The target was a cyanovirin-N domain-containing protein from the fungus Hypholoma sublateritium. Its site was a patch of β-strands bearing hydrophobic side chains, bordered by loops and helices with several acidic residues. The binder was a nanobody, numbered here sequentially rather than by an antibody scheme. All structures and binding effects were predicted, not measured, and may be mistaken.

Target sequence: MQLTTTFIAVFATAFAAFRGAEAQGFGVTCTNPVLSGSILTATCGNGHGGQTNSALDLNACVGLSGGNLVCQSNGDFLAHGCTGCSLIDVVISCDCPGFTFITLDECVTNDFGLLTCS

Starting nanobody: QVQLQESGGGLVQAGGSLRLSCAASGNIFSILATGWYRQAPGKERELVAGILSDGDTKYADSVKGRFTISRDNAKNTVYLQMNSLKPEDTAVYYCAVAVILRTPRGIRGVYWGQGTQVTVSS

Here is the predicted structure of the unmutated complex.
């Protein structure tokens, strides 16, 4: 049923196990994420009690598979026909050409104040 | 953890209507987005309708004008009203929810429902 993780399989959903609560998305330690074109910016904790403003081109982290946004190294999602993208918190949504969305916490992490692809 | 309870599927004649519900429960601080997906036998899963936390809604071209997504924030429930159903709408329908969890760190996650069958007879 679920492909990536699970817990219970009274009924089979729990293959798995899980994506773990300890997944480290940038949303945990960054604030004020903003999307402009393909560029994500945010203010991120740097691990020393301070913060860094950082920017990352999401074409490096996000691609398209079967019409759906996916985490993909150098996925180049805009070149594959995605338009109309917008951001709410860590969720990006686009028309690619059909509507699709993904949580960027799966694709982007905070590396000591710098946004990087996971 | 977050649990999604889907309901409202079933068998209906072409031209009929169904209303699907997806109720979320668990340690949710806020819901960022909900999507309804469908998968017919032999086809890839496709997103059919989505609603974002700001209220913006989006639809696949194949369902525009026939399907309406809506939500009840007090119940953490999202609905898909499906009107003028066609045999090609036959599929298993899944909801998926992007959330911020009520944990000390505010971890974000995506959770999927178990799926509910919709069958539209000609």
């Amino acid at each position: 049923m679920q492909l990536t993780t699970t817990f219970i399989a009274v009924f089979a959903t729990a293959f798995a196990a899980f994506r773990g609560a300890e997944a480290q998305g940038f949303g945990v330690t960054c604030t004020n994420p903003v999307l402009s074109g393909s560029i994500l910016t945010a203010t991120c904790g740097n691990g020393h009690g301070g913060q860094t403003n950082s920017a990352l081109d999401l074409n490096a982290c996000v691609g398209l598979s079967g019409g759906n946004l996916v985490c993909q190294s150098n996925g180049d999602f805009l070149a594959h026909g995605c338009t109309g993208c917008s951001l709410i918190d860590v969720v990006i949504s686009c028309d690619c050409p059909g509507f699709t969305f993904i949580t960027l916490d799966e694709c982007v992490t905070n590396d000591f104040g710098l946004l990087t692809c996971s | 953890q977050v649990q999604l309870q889907e309901s409202g599927g079933g068998l209906v004649q072409a031209g009929g209507s169904l209303r699907l519900s997806c109720a979320a429960s668990g340690n949710i601080f806020s819901i960022l987005a909900t999507g309804w997906y469908r998968q017919a036998p032999g086809k890839e899963r496709e997103l059919v309708a989505g609603i974002l936390s700001d209220g913006d809604t989006k639809y696949a071209d194949s369902v525009k004008g026939r399907f309406t997504i809506s939500r009840d924030n007090a119940k953490n429930t999202v609905y898909l009203q499906m009107n003028s159903l066609k045999p090609e709408d036959t599929a298993v329908y899944y909801c998926a929810v992007a959330v911020i969890l009520r944990t000390p760190r505010g971890i974000r996650g995506v959770y999927w429902g178990q799926g509910t069958q919709v069958t539209v007879s000609s």

At the start, binder Ala33, Leu47 and Lys58 covered the target strand from Phe99 to Phe101, and binder Leu52 and Asp54 lay against target Ile88. Binder Leu32 met target Asp89 and Val91. In CDR3, Arg105 rested on target Val28, Arg108 formed a salt bridge with target Asp89, and Val110 sat against target Thr103.

## Trial 1

Phe29Tyr, Lys58Arg and Val110Thr together had a strongly positive predicted effect relative to the start. In CDR2, Arg58 kept lysine's contact with target Phe99 and added a salt bridge to target Asp95. Thr110, shaped like valine but carrying a hydroxyl, hydrogen-bonded to target Thr103, while its backbone bonded to that of target Ala21. Position 29 made no steady contact either way, so the polar bonds were the likelier source of the gain. This design became the current lead.

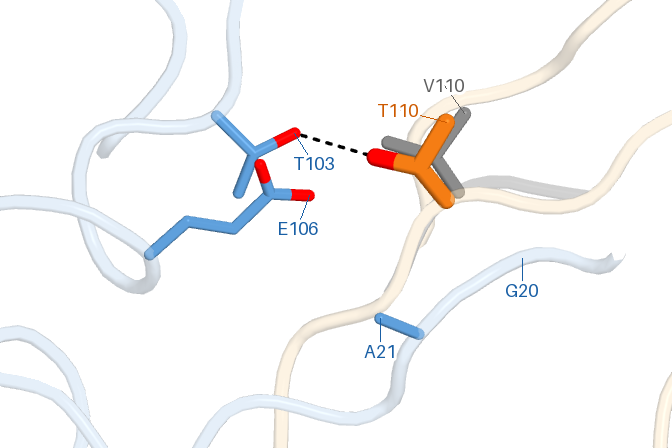
Val110Thr, with the old side chain gray, the new one orange, and target Gly20, Ala21, Thr103 and Glu106 blue. The close-ups each come from a single predicted structure, whose polar contacts are dashed; the text follows the consensus of the predictions, so the two can differ.

## Trial 2

For Gly50Asp and Thr110Asn, the predicted effect was strongly negative. The complex could not be modelled reliably, leaving the new contacts unknown. Gly50 had grazed target Phe99, where a carboxylate would plausibly be unwelcome, and asparagine may not have reproduced the bond to target Thr103. Neither substitution was kept.

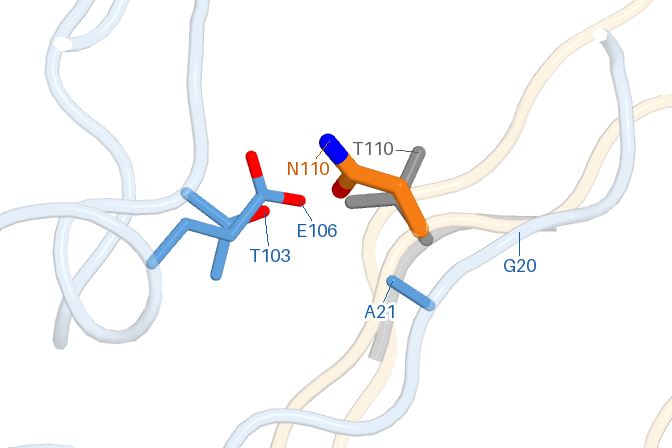
Thr110Asn laid onto the earlier pose, with target Ala21, Thr103 and Glu106.

## Trial 3

Ala98Ser, Arg105Leu and Gly109Lys, all in CDR3, gave a positive predicted effect and entered the current lead. Ser98 turned a marginal contact with target Thr103 into a hydrogen bond. Leu105 stayed on target Val28, a suitably nonpolar partner, while Lys109 only brushed the target. Binder Thr110 gained a backbone hydrogen bond with target Glu106, and binder Arg108 lost one with target Ala23. The individual contributions could not be separated.

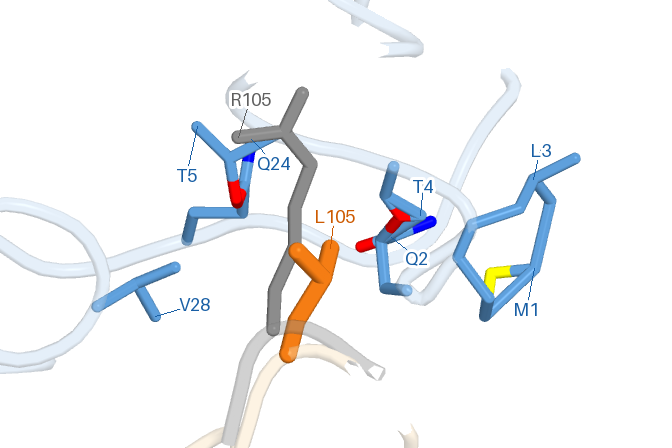
Arg105Leu with target Gln24 and Val28, the old binder laid onto the new pose.

## Trial 4

With Thr57Ala in CDR2 and Val99Ala in CDR3, the predicted effect was positive. Neither binder position touched the target steadily before or after, so the contacts did not explain the gain. Both alanines joined the current lead.

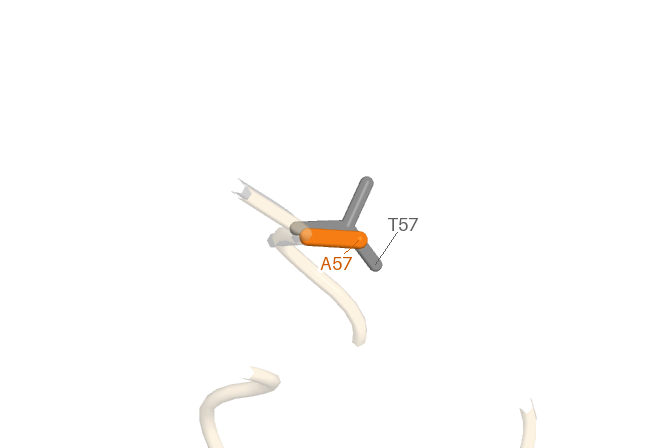
Thr57Ala, with no target residue near enough to draw.

## Trial 5

Ala33Asp, Gly35Val and Asp54Ser were predicted to have a strongly negative effect and were dropped. The binder adopted a different pose. Asp33 stayed on target Phe101 and bonded to target Thr103, but its charge lay near target Glu106, probably causing repulsion. Val35 pressed against target Phe99 and Phe101, and Ser54 lost aspartate's contact with target Ile88.

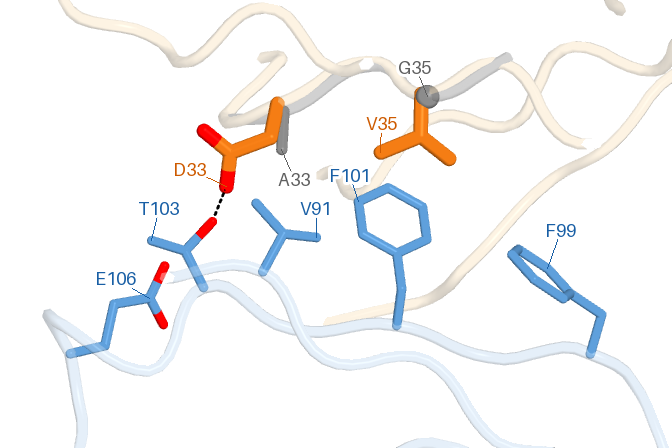
Ala33Asp and Gly35Val with target Phe99, Phe101, Thr103 and Glu106, the old binder laid onto the new pose.

## Trial 6

Pairing Gly35Ser with Thr110Ser produced a strongly negative predicted effect, leaving the current lead unchanged. In CDR1, Ser35 sat against target Phe101, which glycine had only skimmed. Ser110 kept threonine's hydrogen bonds and added another to target Glu106. These contacts did not account for the decline; crowding at position 35 or loss of threonine's methyl group may have contributed.

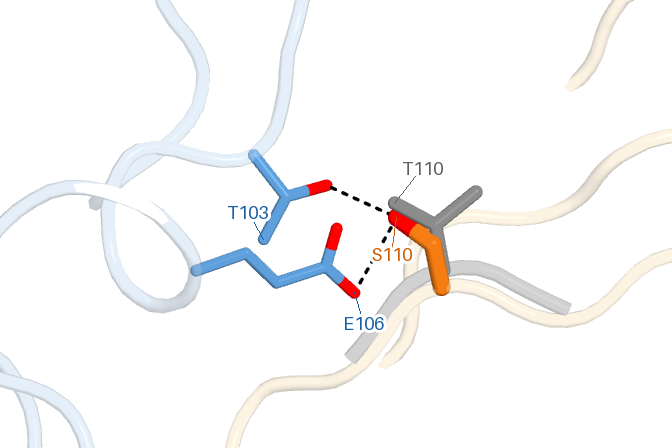
Thr110Ser with target Thr103 and Glu106.

## Trial 7

The predicted effect of Gly35Tyr and Leu52Phe was strongly negative. Tyr35 lay on target Phe101, and Phe52 extended leucine's contacts to target Ser93, but binder Ala33 lost target Phe101. The larger rings may have disturbed an already close fit, and both were discarded.

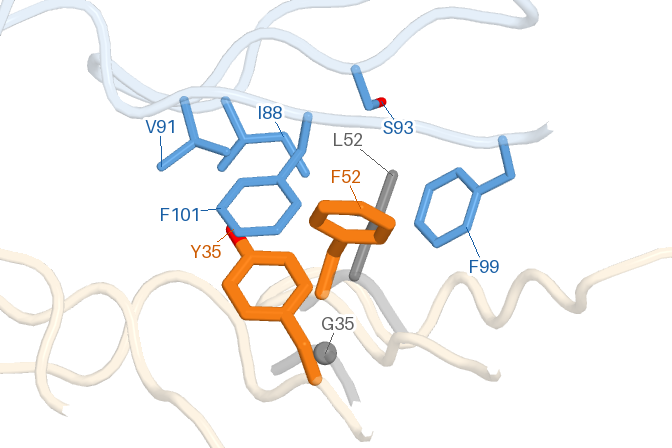
Leu52Phe and Gly35Tyr with target Ile88, Ser93, Phe99 and Phe101.

## Trial 8

Ser98Gly, Gly106Ser and Ile107Leu had a strongly negative predicted effect and were not retained. Without a hydroxyl, Gly98 lost the hydrogen bond to target Thr103. Binder positions 106 and 107 remained peripheral, near target Val28. The missing bond was a plausible cause, although moving a glycine could also have altered CDR3 flexibility.

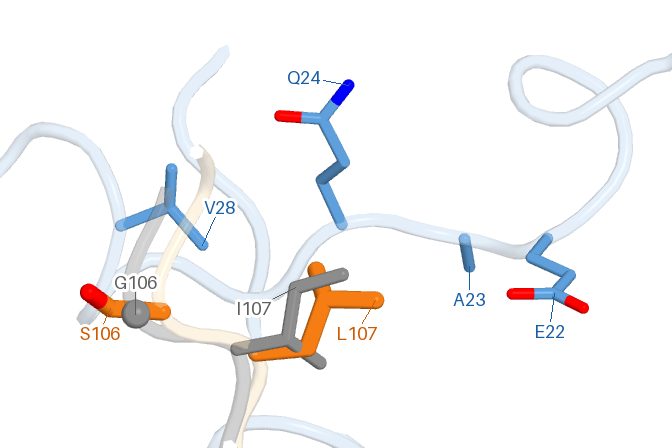
Ile107Leu and Gly106Ser with target Gln24 and Val28.

## Trial 9

When Leu32Gln, Gly50Phe and Ile107Thr were combined, the predicted effect was strongly negative, and the current lead stood. No dependable pose emerged. Judging from the earlier one, glutamine put a polar group beside target Val91, and phenylalanine may have lacked room near target Phe99. Ile107 had only grazed target Val28.

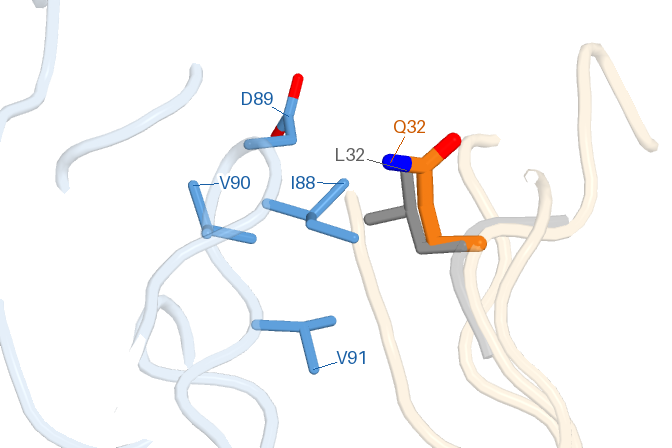
Leu32Gln laid onto the earlier pose, with target Ile88, Asp89, Val90 and Val91.

## Trial 10

Arg58Lys, Ser98Ala and Leu105Arg restored starting residues, with a strongly negative predicted effect. Lys58 still met target Phe99 but lacked the salt bridge to target Asp95, and Ala98 gave up the bond to target Thr103. Arg105 lay against target Gln24 and Val28. The lost polar bonds probably mattered, and the reversions were dropped.

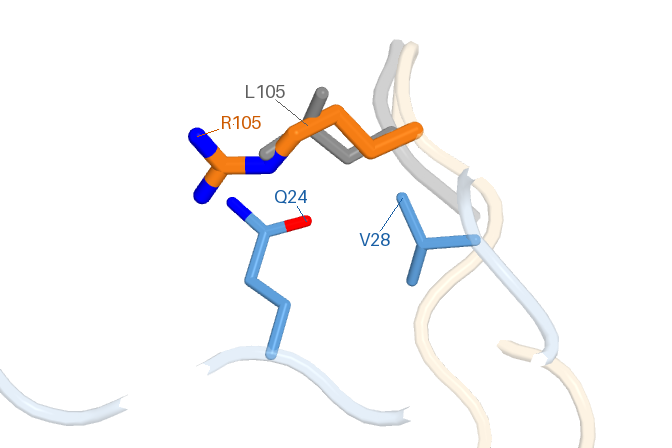
Leu105Arg with target Gln24 and Val28.

## Trial 11

Leu32Tyr, Ala33Met and Thr110Lys gave a strongly negative predicted effect and were set aside. Tyr32 left target Asp89 for Val90 and Thr103, and Met33 reached beyond target Phe101 to Val91. Lys110 lost threonine's hydrogen bonds and only brushed target Glu106, despite their opposite charges. Binder Leu105 also left target Val28, suggesting that added bulk unsettled the fit.

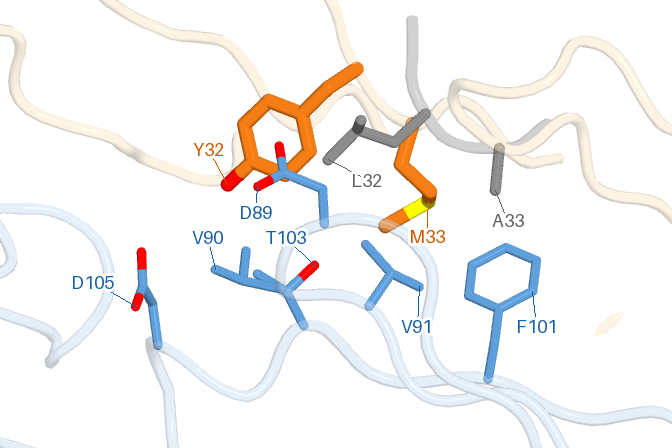
Leu32Tyr and Ala33Met with target Asp89, Val90, Val91, Phe101 and Thr103.

## Trial 12

For Leu32Tyr, Gly35Val and Arg58Asn, the predicted effect was strongly negative, and none was kept. The binder could not be placed with confidence. Short, neutral asparagine could not have maintained the salt bridge to target Asp95, and the larger CDR1 residues may have crowded target Val91 and Phe101.

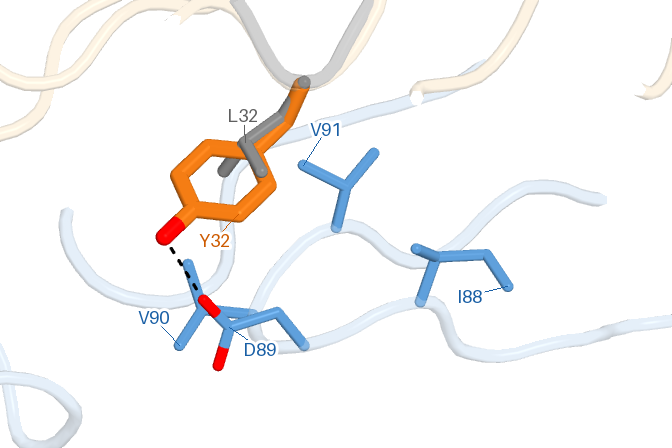
Leu32Tyr with target Ile88, Asp89, Val90 and Val91.

## Trial 13

The predicted effect of Leu32Phe, Ser98Ile and Arg108Lys was negative. Phe32 additionally reached target Ile88, and Lys108 preserved the salt bridge to target Asp89. Ile98 lay against target Val91, Phe101 and Thr103, but neither it nor binder Thr110 hydrogen-bonded to that threonine, and binder Ala33 lost target Phe101. The new contacts apparently did not compensate, and the current lead remained.

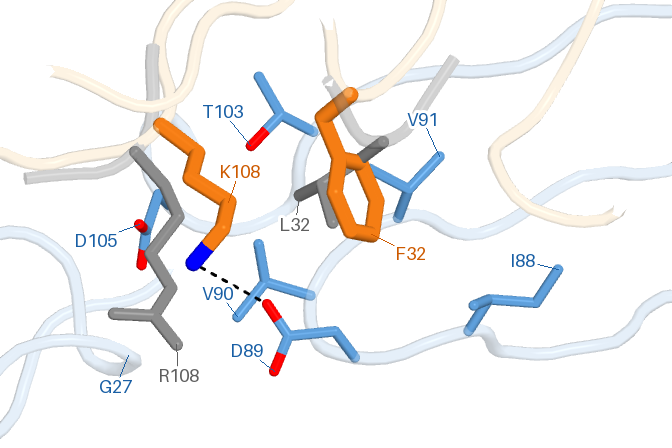
Arg108Lys and Leu32Phe with target Ile88, Asp89, Val90, Val91 and Asp105.

## Trial 14

Asp54Tyr, Ser98Ile and Lys109Arg had a negative predicted effect and were not carried forward. Tyr54 loosened the contact with target Ile88, and Arg109 stayed marginal beside target Glu106. Ile98 again gained nonpolar contacts while binder positions 98 and 110 lost their bonds to target Thr103, suggesting that this threonine was better served by polar partners.

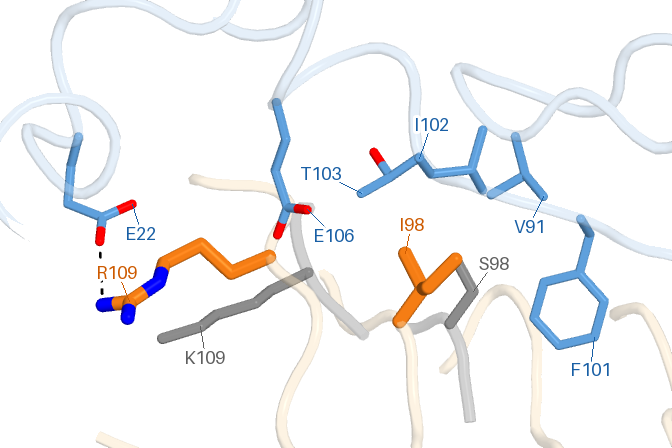
Ser98Ile and Lys109Arg with target Val91, Phe101, Thr103 and Glu106.

## Trial 15

With the reversions Arg58Lys and Thr110Val, the predicted effect was negative. Lys58 stayed on target Phe99 without bridging to target Asp95, and binder Leu52 lost target Phe99. Val110 touched target Thr103 and Glu106 but no longer hydrogen-bonded to them. This supported a joint contribution from Arg58 and Thr110, which stayed in the current lead.

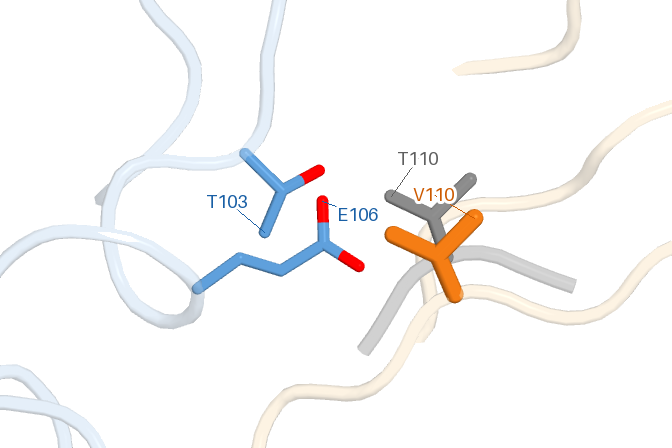
Thr110Val with target Thr103 and Glu106.

## Trial 16

Leu32Pro, Thr34Val and Leu52Phe produced a strongly negative predicted effect and were discarded. Pro32 kept leucine's partners, though it may have strained CDR1, and position 34 still only skimmed target Phe101. Phe52 spread onto target Ser93 and Phe101, while binder Asp54 and Leu105 lost target Ile88 and Val28, respectively. As in trial 7, the larger ring came with losses elsewhere.

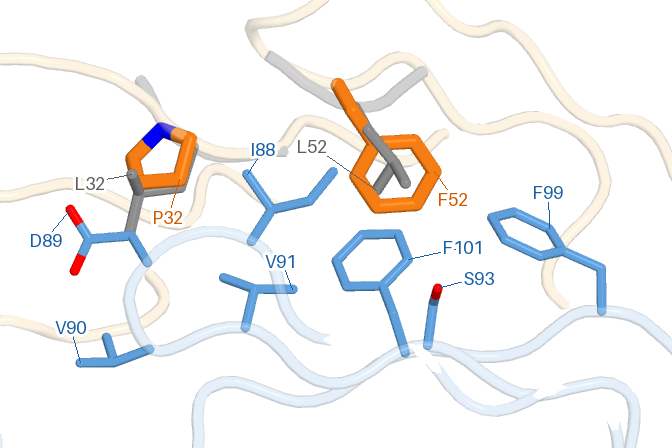
Leu52Phe and Leu32Pro with target Ile88, Asp89, Val91, Ser93, Phe99 and Phe101.

## Design and interface preferences

The best design came from trial 4, and its predicted effect relative to the start was strongly positive. It carried Phe29Tyr, Thr57Ala, Lys58Arg, Ala98Ser, Val99Ala, Arg105Leu, Gly109Lys and Val110Thr, and its interface was modelled with confidence.

Final nanobody: QVQLQESGGGLVQAGGSLRLSCAASGNIYSILATGWYRQAPGKERELVAGILSDGDARYADSVKGRFTISRDNAKNTVYLQMNSLKPEDTAVYYCAVSAILRTPLGIRKTYWGQGTQVTVSS

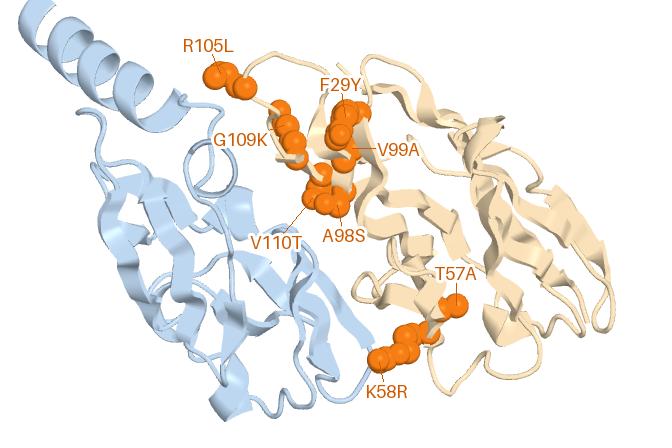
The final complex, with the target pale blue, the binder pale orange and side chains that differ from the start as orange spheres.

Because substitutions always came in groups, preferences at single positions are inferences. The predictions favored modest nonpolar side chains on the hydrophobic surface: binder Leu32, Ala33, Leu47 and Leu52 over target Ile88, Val91, Phe99 and Phe101, and binder Leu105 on target Val28. Around these, they favored binder Arg58 and Arg108 for salt bridges with target Asp95 and Asp89, respectively, and the small hydroxyl-bearing Ser98 and Thr110 for hydrogen bonds with target Thr103.

They disfavored designs that replaced binder Gly35 or Gly50, put aromatic rings at binder positions 32 or 52, brought an acidic group near target Glu106, or gave up the bonds to target Asp95 and Thr103, even in exchange for more nonpolar contact.